User: The target is an HTH iclR-type domain-containing protein from Alphaproteobacteria: MRDILRSVLLSTARSGRTLTYAELAKQLALQPPHTIHRAGLLLEDLMRDQEAKAEPQLASFVVSRARAGLPTPGFFMLMRELGLYDGPDMGTEARELVEDERARCAQWI

The starting nanobody is: EVQLVESGGGLVQPGGSLTLSCAASGFTVSIYTMAWYRQAPGKKRELVAGIFSKGRTNYMDSVKGRFTISRDNAKNSVYLQMNSLRAEDTAVYYCARLQYALFGGKLEVASWGQGTLVTVSS

This is the structural model for those sequences.
């Protein structure tokens, strides 16, 4: 599952597009119930693994339409726990973090 | 498969000490938020102590100064050192791995251990 998740996000990053959490759950072929929640848990696992390896965060390409194309509050809380961000989970600062992280992924690929 | 196995519970007198251990497998303890919870008879399960991936700790008020959460990365294990034990510390203690809730932005328990009983009695 982790290899599939990484592959999906690498493909997304190369395309320059984003995925919603629901679209991610579908691409991972998760079986009901709670597929979106379980996709979020897998994504957190990847985020922790990537930080431990000093890799940029592929999770920055997964977004919520309800948040105007930003990741969920959980993404920002985890980034703060990991010491990668010290700001709010919306607004200009949050958008800059996400855009910078996506750019870092593009350079890292 | 994620597994959390607690050990070290037992019967101890008030004022005594006990060390709980949580052996983890299927993941690396040091990159997750880990916690100890407890459940006394007739009560809801409550957070006792937590340790974040970067090492910051927190404690419920009634155990501050008496309990210490720690981890050993080489053994992939989490510990709870309990000192100055009181009758109200009697509970089943659970090791837990925490993750953030999607859209809610809070930590939730993603995995529980089986629990280890601590009894503080004269």
């Amino acid at each position: 599952m982790r290899d599939i998740l990484r592959s999906v996000l690498l493909s997304t990053a190369r395309s320059g597009r984003t995925l919603t959490y629901a679209e991610l759950a579908k691409q991972l072929a998760l079986q009901p119930p709670h597929t979106i929640h379980r996709a979020g848990l897998l994504l957190e696992d990847l985020m922790r693994d990537q930080e431990a390896k000093a890799e940029p965060q592929l999770a920055s390409f997964v977004v919520s339409r309800a948040r105007a194309g930003l990741p969920t509050p959980g993404f920002f809380m985890l980034m703060r726990e990991l010491g990668l961000y010290d700001g709010p989970d919306m607004g200009t600062e949050a958008r800059e973090l996400v855009e910078d992280e996506r750019a870092r992924c593009a350079q890292w690929i | 498969e994620v597994q959390l196995v607690e050990s070290g519970g037992g019967l101890v007198q008030p004022g005594g000490s006990l060390t709980l251990s949580c052996a983890a497998s299927g993941f690396t303890v040091s990159i997750y938020t880990m916690a100890w919870y407890r459940q006394a008879p007739g009560k809801k399960r409550e957070l006792v102590a937590g340790i974040f991936s970067k090492g910051r700790t927190n404690y419920m008020d009634s155990v501050k100064g008496r309990f210490t959460i720690s981890r050993d990365n080489a053994k992939n294990s989490v510990y709870l050192q309990m000192n100055s034990l009181r009758a109200e510390d009697t509970a089943v203690y659970y090791c837990a791995r925490l993750q953030y809730a999607l859209f809610g932005g809070k930590l939730e328990v993603a995995s529980w251990g089986q629990g280890t009983l601590v009894t503080v009695s004269s």

Where do they meet?

Advisor: On a mostly helical target surface. CDR1 reaches Asp45, Arg48 and Glu81, CDR2 meets Glu51, Glu81 and Leu82, and CDR3 covers a patch including Leu41, Glu44 and Met77. Numbering is sequential along each chain, not an antibody scheme. All structures and binding effects here are a prediction model's judgments, not measurements.

User: What does I31R + Q99Y + G105D do to the nanobody?

Advisor: CDR1's Ile31 rests on target Arg48. In CDR3, Gln99 contacts target Leu41, Glu44 and Asp45, while Gly105 grazes Gly74 and Met77. The variant ranks far better and becomes the baseline. Arg31 forms a salt bridge with target Asp49, Tyr99 lies against Gln99's former partners and hydrogen-bonds to Asp45, and Asp105 makes no stable contact. This round cannot credit any one mutation.

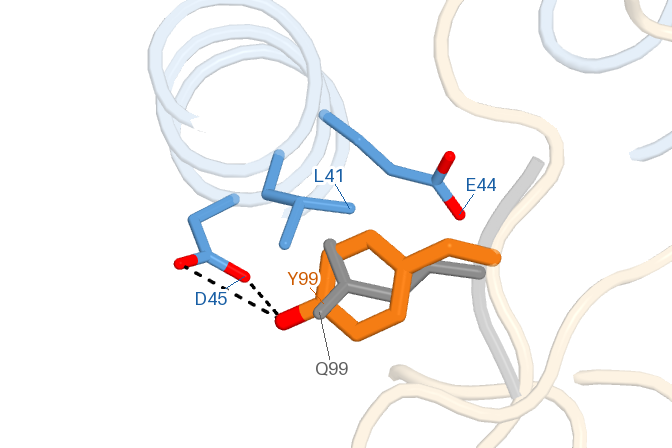
Q99Y beside target Leu41, Glu44 and Asp45, with the old side chain gray, the new orange and target residues blue. Here and below, any dashes link polar atoms that lie close in one sampled model; only those that persist from model to model count as bonds in the text.

User: What about Y99F?

Advisor: Tyr99 hydrogen-bonds to target Asp45. Predicted binding is weaker. Phe99 still touches Leu41 and Glu44, but Asp45 pairs with binder Arg97 instead, suggesting the hydroxyl helps in this baseline.

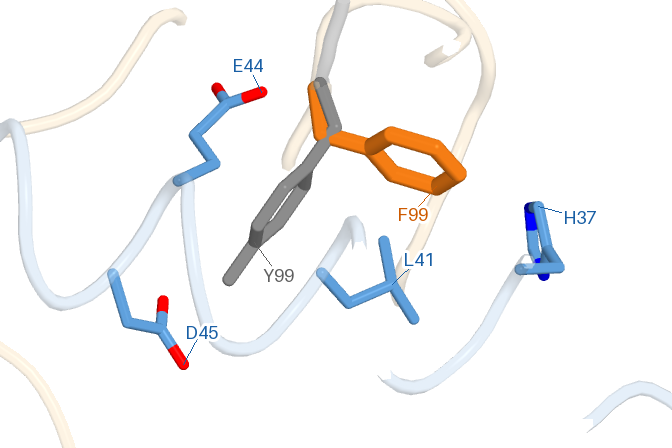
Y99F beside target His37, Leu41, Glu44 and Asp45.

User: And the same swap in CDR1, Y32F?

Advisor: Tyr32 hydrogen-bonds to target Asp45 and leans on Arg48. This ranks far worse, with no reliable pose. Only the hydroxyl is removed, so its bond probably matters greatly.

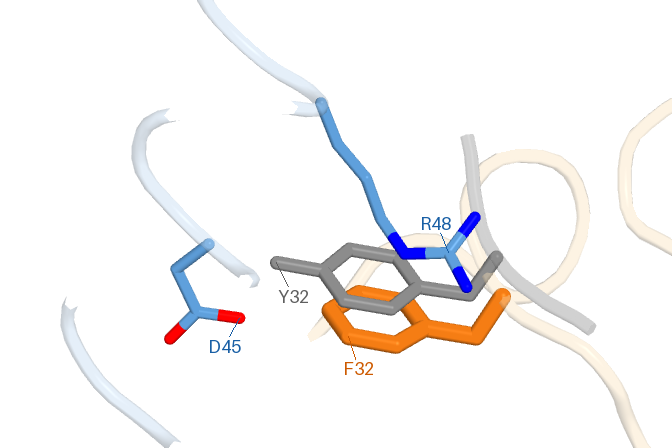
Y32F near target Asp45 and Arg48.

User: How does Y99H + Y100H + A101V fare?

Advisor: Tyr99 covers target Leu41, the backbones of Tyr100 and Ala101 bond to Glu44, and Tyr100 also contacts Met77, Leu78 and Glu81. The variant is far inferior by the score. Its placement is uncertain, but smaller histidines may cover the nonpolar surface poorly.

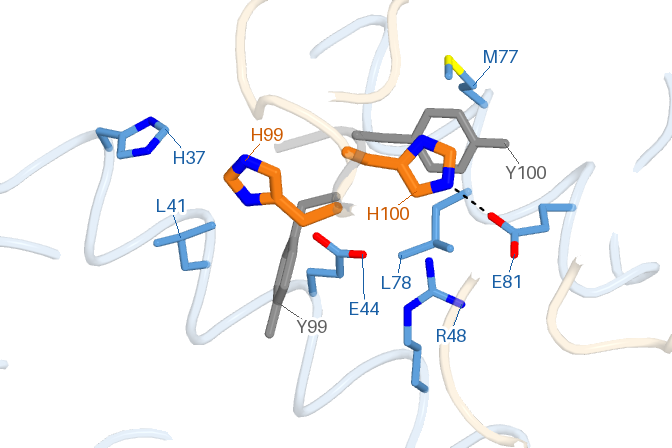
Y99H and Y100H with target Leu41, Glu44, Met77 and Glu81.

User: And F52S + Y99R + A101S?

Advisor: CDR2's Phe52 lies against target Glu81, while Tyr99 and Ala101 both contact Glu44. Predicted binding is much weaker. No dependable pose emerges; losing two aromatic rings is one possible cause.

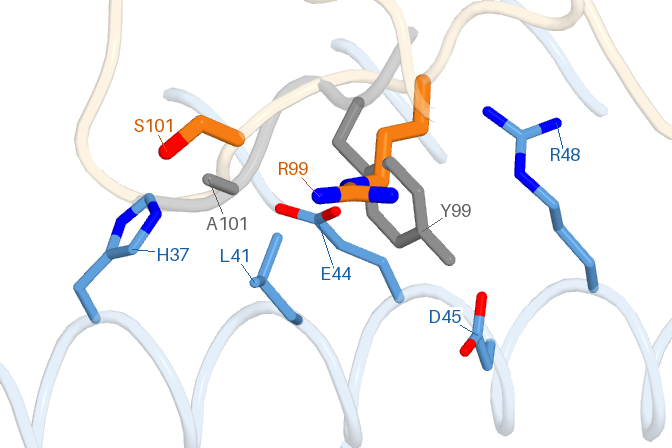
Y99R and A101S near target Leu41, Glu44 and Asp45.

User: What happens with R31I + A101D + A110R?

Advisor: Arg31 pairs with target Asp49, Ala101 bonds to Glu44, and CDR3's Ala110 has no lasting partner. This is superior by the score and becomes the baseline. Ile31 rests on target Arg48 again, Asp101 grazes Gly74, and Arg110 reaches Leu41 and forms a salt bridge with Asp45. Tyr99 trades target Glu44 and Asp45 for His37. The new charge pair plausibly helps, though it is not isolated.

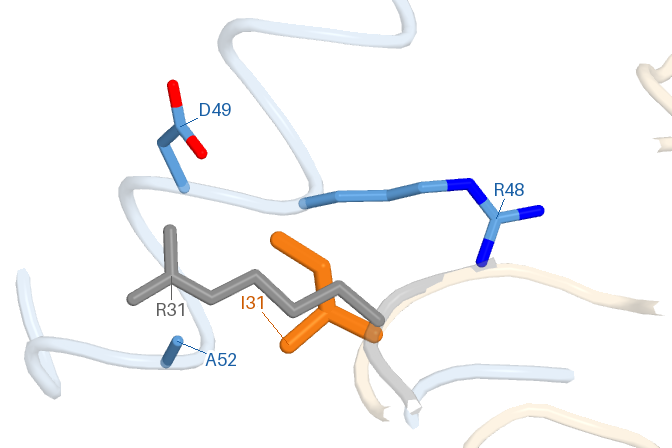
R31I beside target Arg48, Asp49 and Ala52.

User: What about S53N in CDR2?

Advisor: Ser53 hydrogen-bonds to target Glu81 through both backbone and side chain. The mutation ranks far worse. Asn53 makes only glancing contacts, and binder Thr33 and Lys54 lose their holds on Glu81 and Leu82, respectively, although binder Arg56 gains a salt bridge to Glu81. The spot probably needs a small side chain.

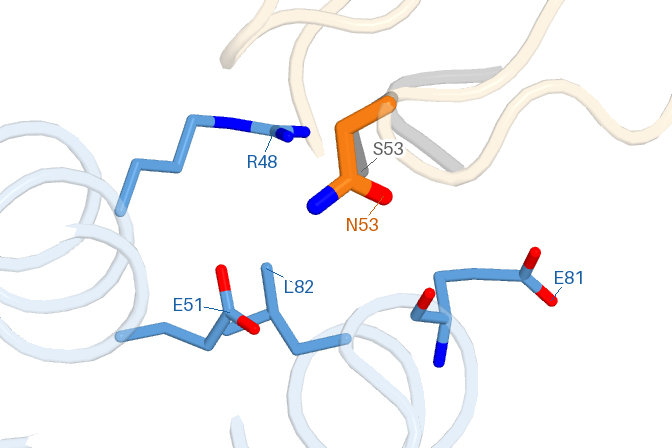
S53N among target Arg48, Glu51, Glu81 and Leu82.

User: And the reversion Y99Q?

Advisor: Tyr99 now sits against target His37 and Leu41. Predicted binding is much weaker. Gln99 contacts Glu44 and Asp45 instead, and binder Arg110 loses its salt bridge. Glutamine may both sacrifice ring packing and compete for Asp45.

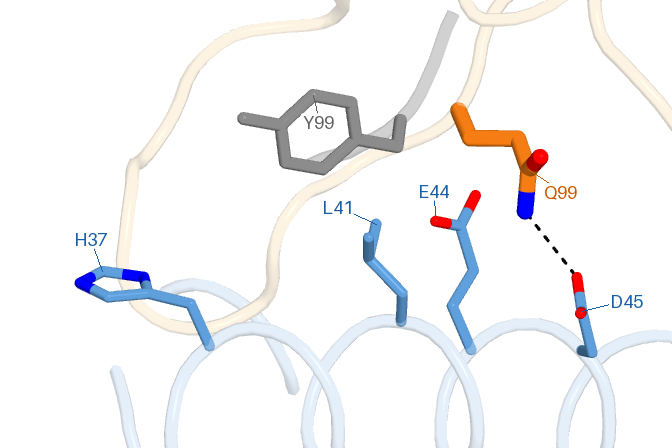
Y99Q with target His37, Leu41, Glu44 and Asp45.

User: How about K54G + Y99F + D105E?

Advisor: CDR2's Lys54 pairs with target Glu51 and touches Leu82, Tyr99 meets His37 and Leu41, and Asp105 brushes Met77. This is far inferior by the score and cannot be placed reliably. Losing the lysine's salt bridge may contribute.

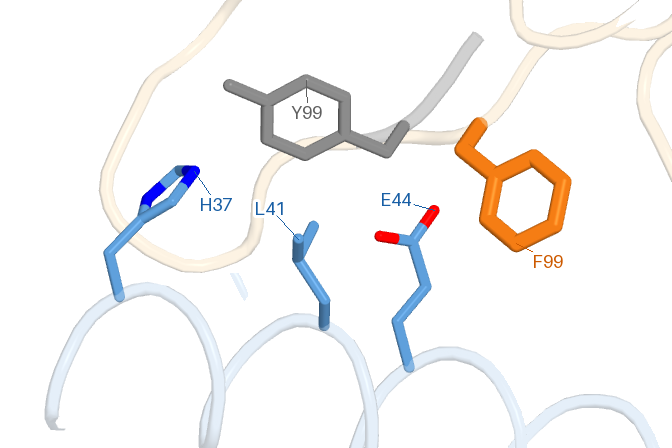
Y99F near target His37, Leu41 and Glu44.

User: And T33Y + S53Q + Y99L?

Advisor: Thr33 and Ser53 both hydrogen-bond to target Glu81; Tyr99 rests on His37 and Leu41. It ranks far worse. The pose is unresolved, but larger side chains could crowd Glu81.

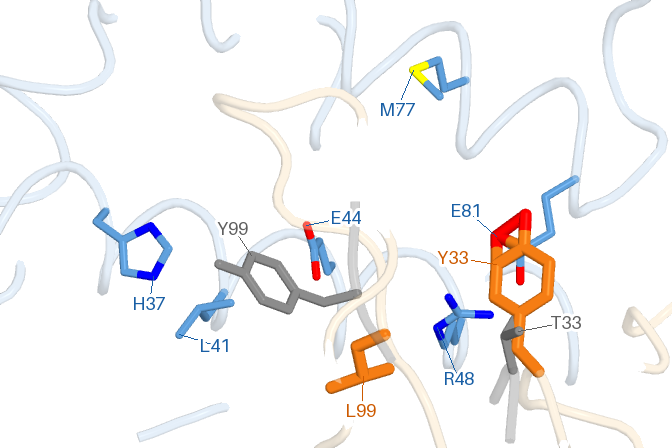
T33Y and Y99L with target His37, Leu41 and Glu81.

User: What does Y99T do?

Advisor: The tyrosine spans target His37 and Leu41. Predicted binding is weaker with threonine, which keeps Leu41 and hydrogen-bonds to Glu44 but misses His37. The new bond apparently cannot replace the ring's reach.

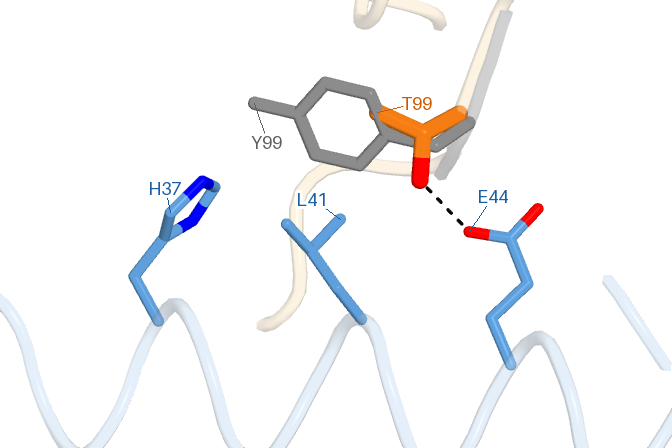
Y99T beside target His37, Leu41 and Glu44.

User: And Y32R + S53H + G104L?

Advisor: Tyr32 bonds to target Asp45, Ser53 to Glu81, and CDR3's Gly104 skims Pro73, Gly74 and Met77. The variant ranks far worse, without a trustworthy pose. Disturbing binder positions 32 and 53, each sensitive alone, is the likely cause.

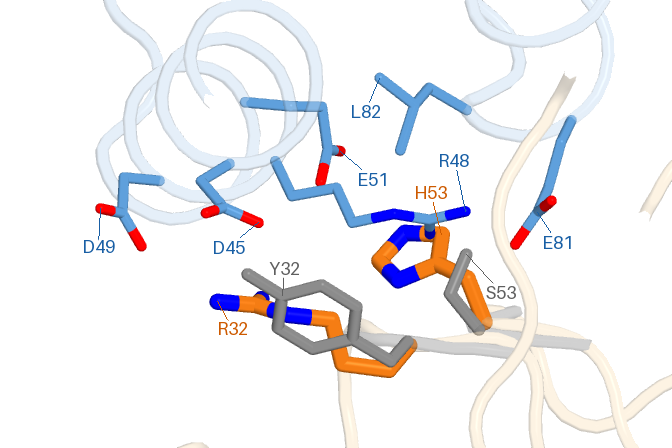
Y32R and S53H overlaid on the baseline pose, near target Asp45, Arg48 and Glu81.

User: What about Y32N + Y99L + Y100L?

Advisor: These tyrosines lie against target Arg48, Leu41 and Met77, respectively, among others. Predicted binding is much weaker. No clear pose explains it, though three rings and their hydroxyls disappear together.

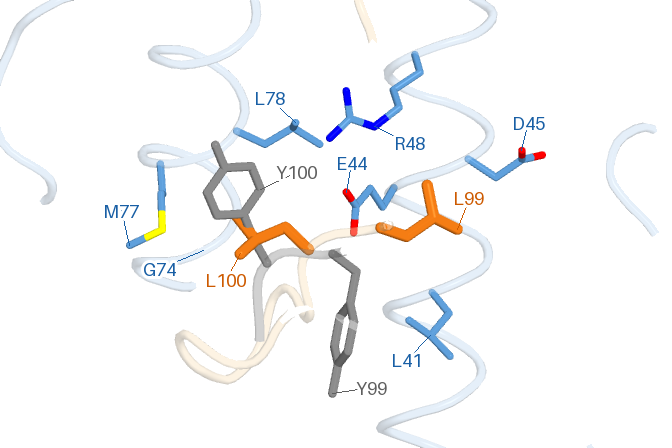
Y99L and Y100L with target Leu41, Glu44, Met77 and Leu78.

User: And the reversion D105G?

Advisor: Asp105 only brushes target Met77. The change ranks better and becomes the baseline. Gly105 lightly touches Pro73, Gly74 and Met77, which hardly explains the gain. Glycine's flexibility or lack of charge may help the loop settle.

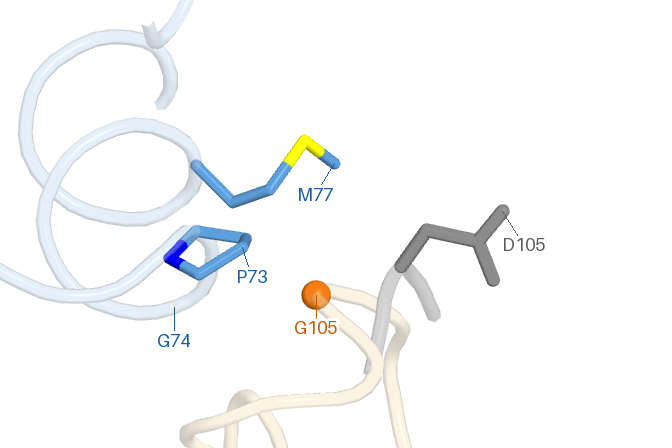
D105G beside target Pro73, Gly74 and Met77.

User: How does D101A + E108G + R110A fare?

Advisor: Asp101 grazes target Gly74, CDR3's Glu108 has no stable partner, and Arg110 holds Leu41 and Asp45. The result is far inferior by the score. None of the replacements keeps a lasting contact, and binder Leu102 loses target Tyr21, Thr72 and Gly74. Both the missing salt bridge and an altered loop shape could contribute.

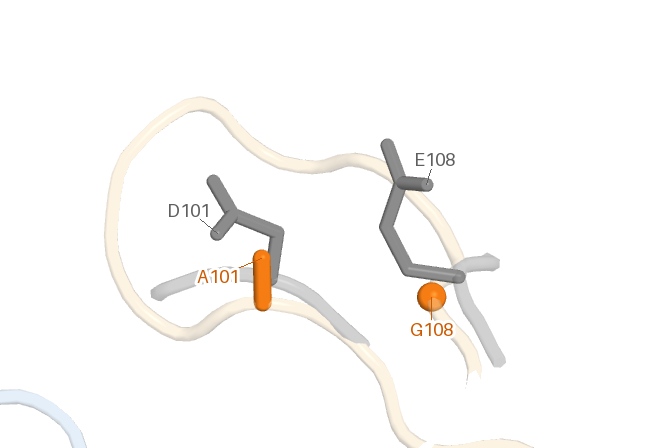
D101A and E108G, with no target residue close enough to draw.

User: And Y32K + S53R + R110D?

Advisor: Tyr32 and Arg110 engage target Asp45, and Ser53 engages Glu81. This ranks far worse. The geometry is uncertain, but Asp110 could repel Asp45, and arginine may not fit serine's space.

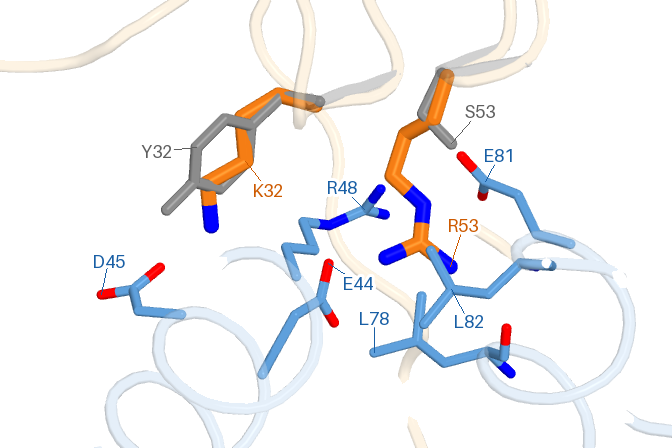
Y32K and S53R overlaid on the baseline pose, near target Asp45, Arg48 and Glu81.

User: What about Y32R + Y100F + L102D?

Advisor: Tyr32 bonds to target Asp45, Tyr100 to Glu81, and Leu102 nestles against Tyr21, Gly40 and Thr72. Predicted binding is much weaker, with no reliable pose. Removing two hydroxyls and putting a charge in leucine's place may all hurt.

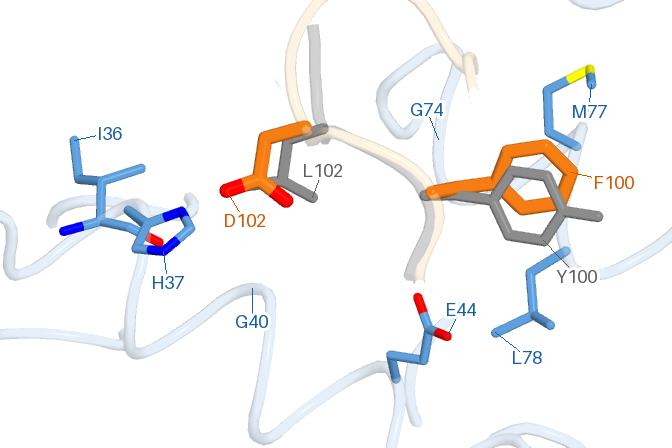
Y100F and L102D overlaid on the baseline pose, near target Gly40, Glu44, Gly74 and Met77.

User: Which design is best overall?

Advisor: The baseline reached with D105G: EVQLVESGGGLVQPGGSLTLSCAASGFTVSIYTMAWYRQAPGKKRELVAGIFSKGRTNYMDSVKGRFTISRDNAKNSVYLQMNSLRAEDTAVYYCARLYYDLFGGKLEVRSWGQGTLVTVSS

It carries Q99Y + A101D + A110R relative to the start, ranks far better, and has a confidently predicted interface.

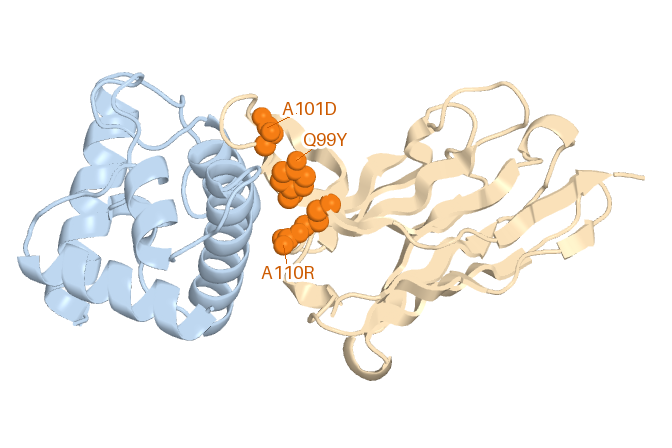
The final complex, with the target pale blue, the binder pale orange and side chains that differ from the start as orange spheres.

User: What does this target want from a binder?

Advisor: The predictions favor well-fitted partners for its acidic residues. Target Asp45 takes binder Tyr32's hydroxyl and Arg110's positive charge, Glu51 pairs with binder Lys54, and Glu81 accepts hydrogen bonds from binder Thr33, Ser53 and Tyr100.

Around these, they favor aromatic and nonpolar packing: binder Tyr99 on target His37 and Leu41, Tyr100 on Met77 and Leu78, and Leu102 and Phe103 around Thr72.

Single mutations give the clearest evidence, supporting tyrosine at binder positions 32 and 99, a small serine at 53, and glycine over aspartate at 105. The other preferences rest on contacts and combined mutations. The predictions argue against removing those tyrosines' hydroxyls, shrinking position 99, or crowding target Glu81.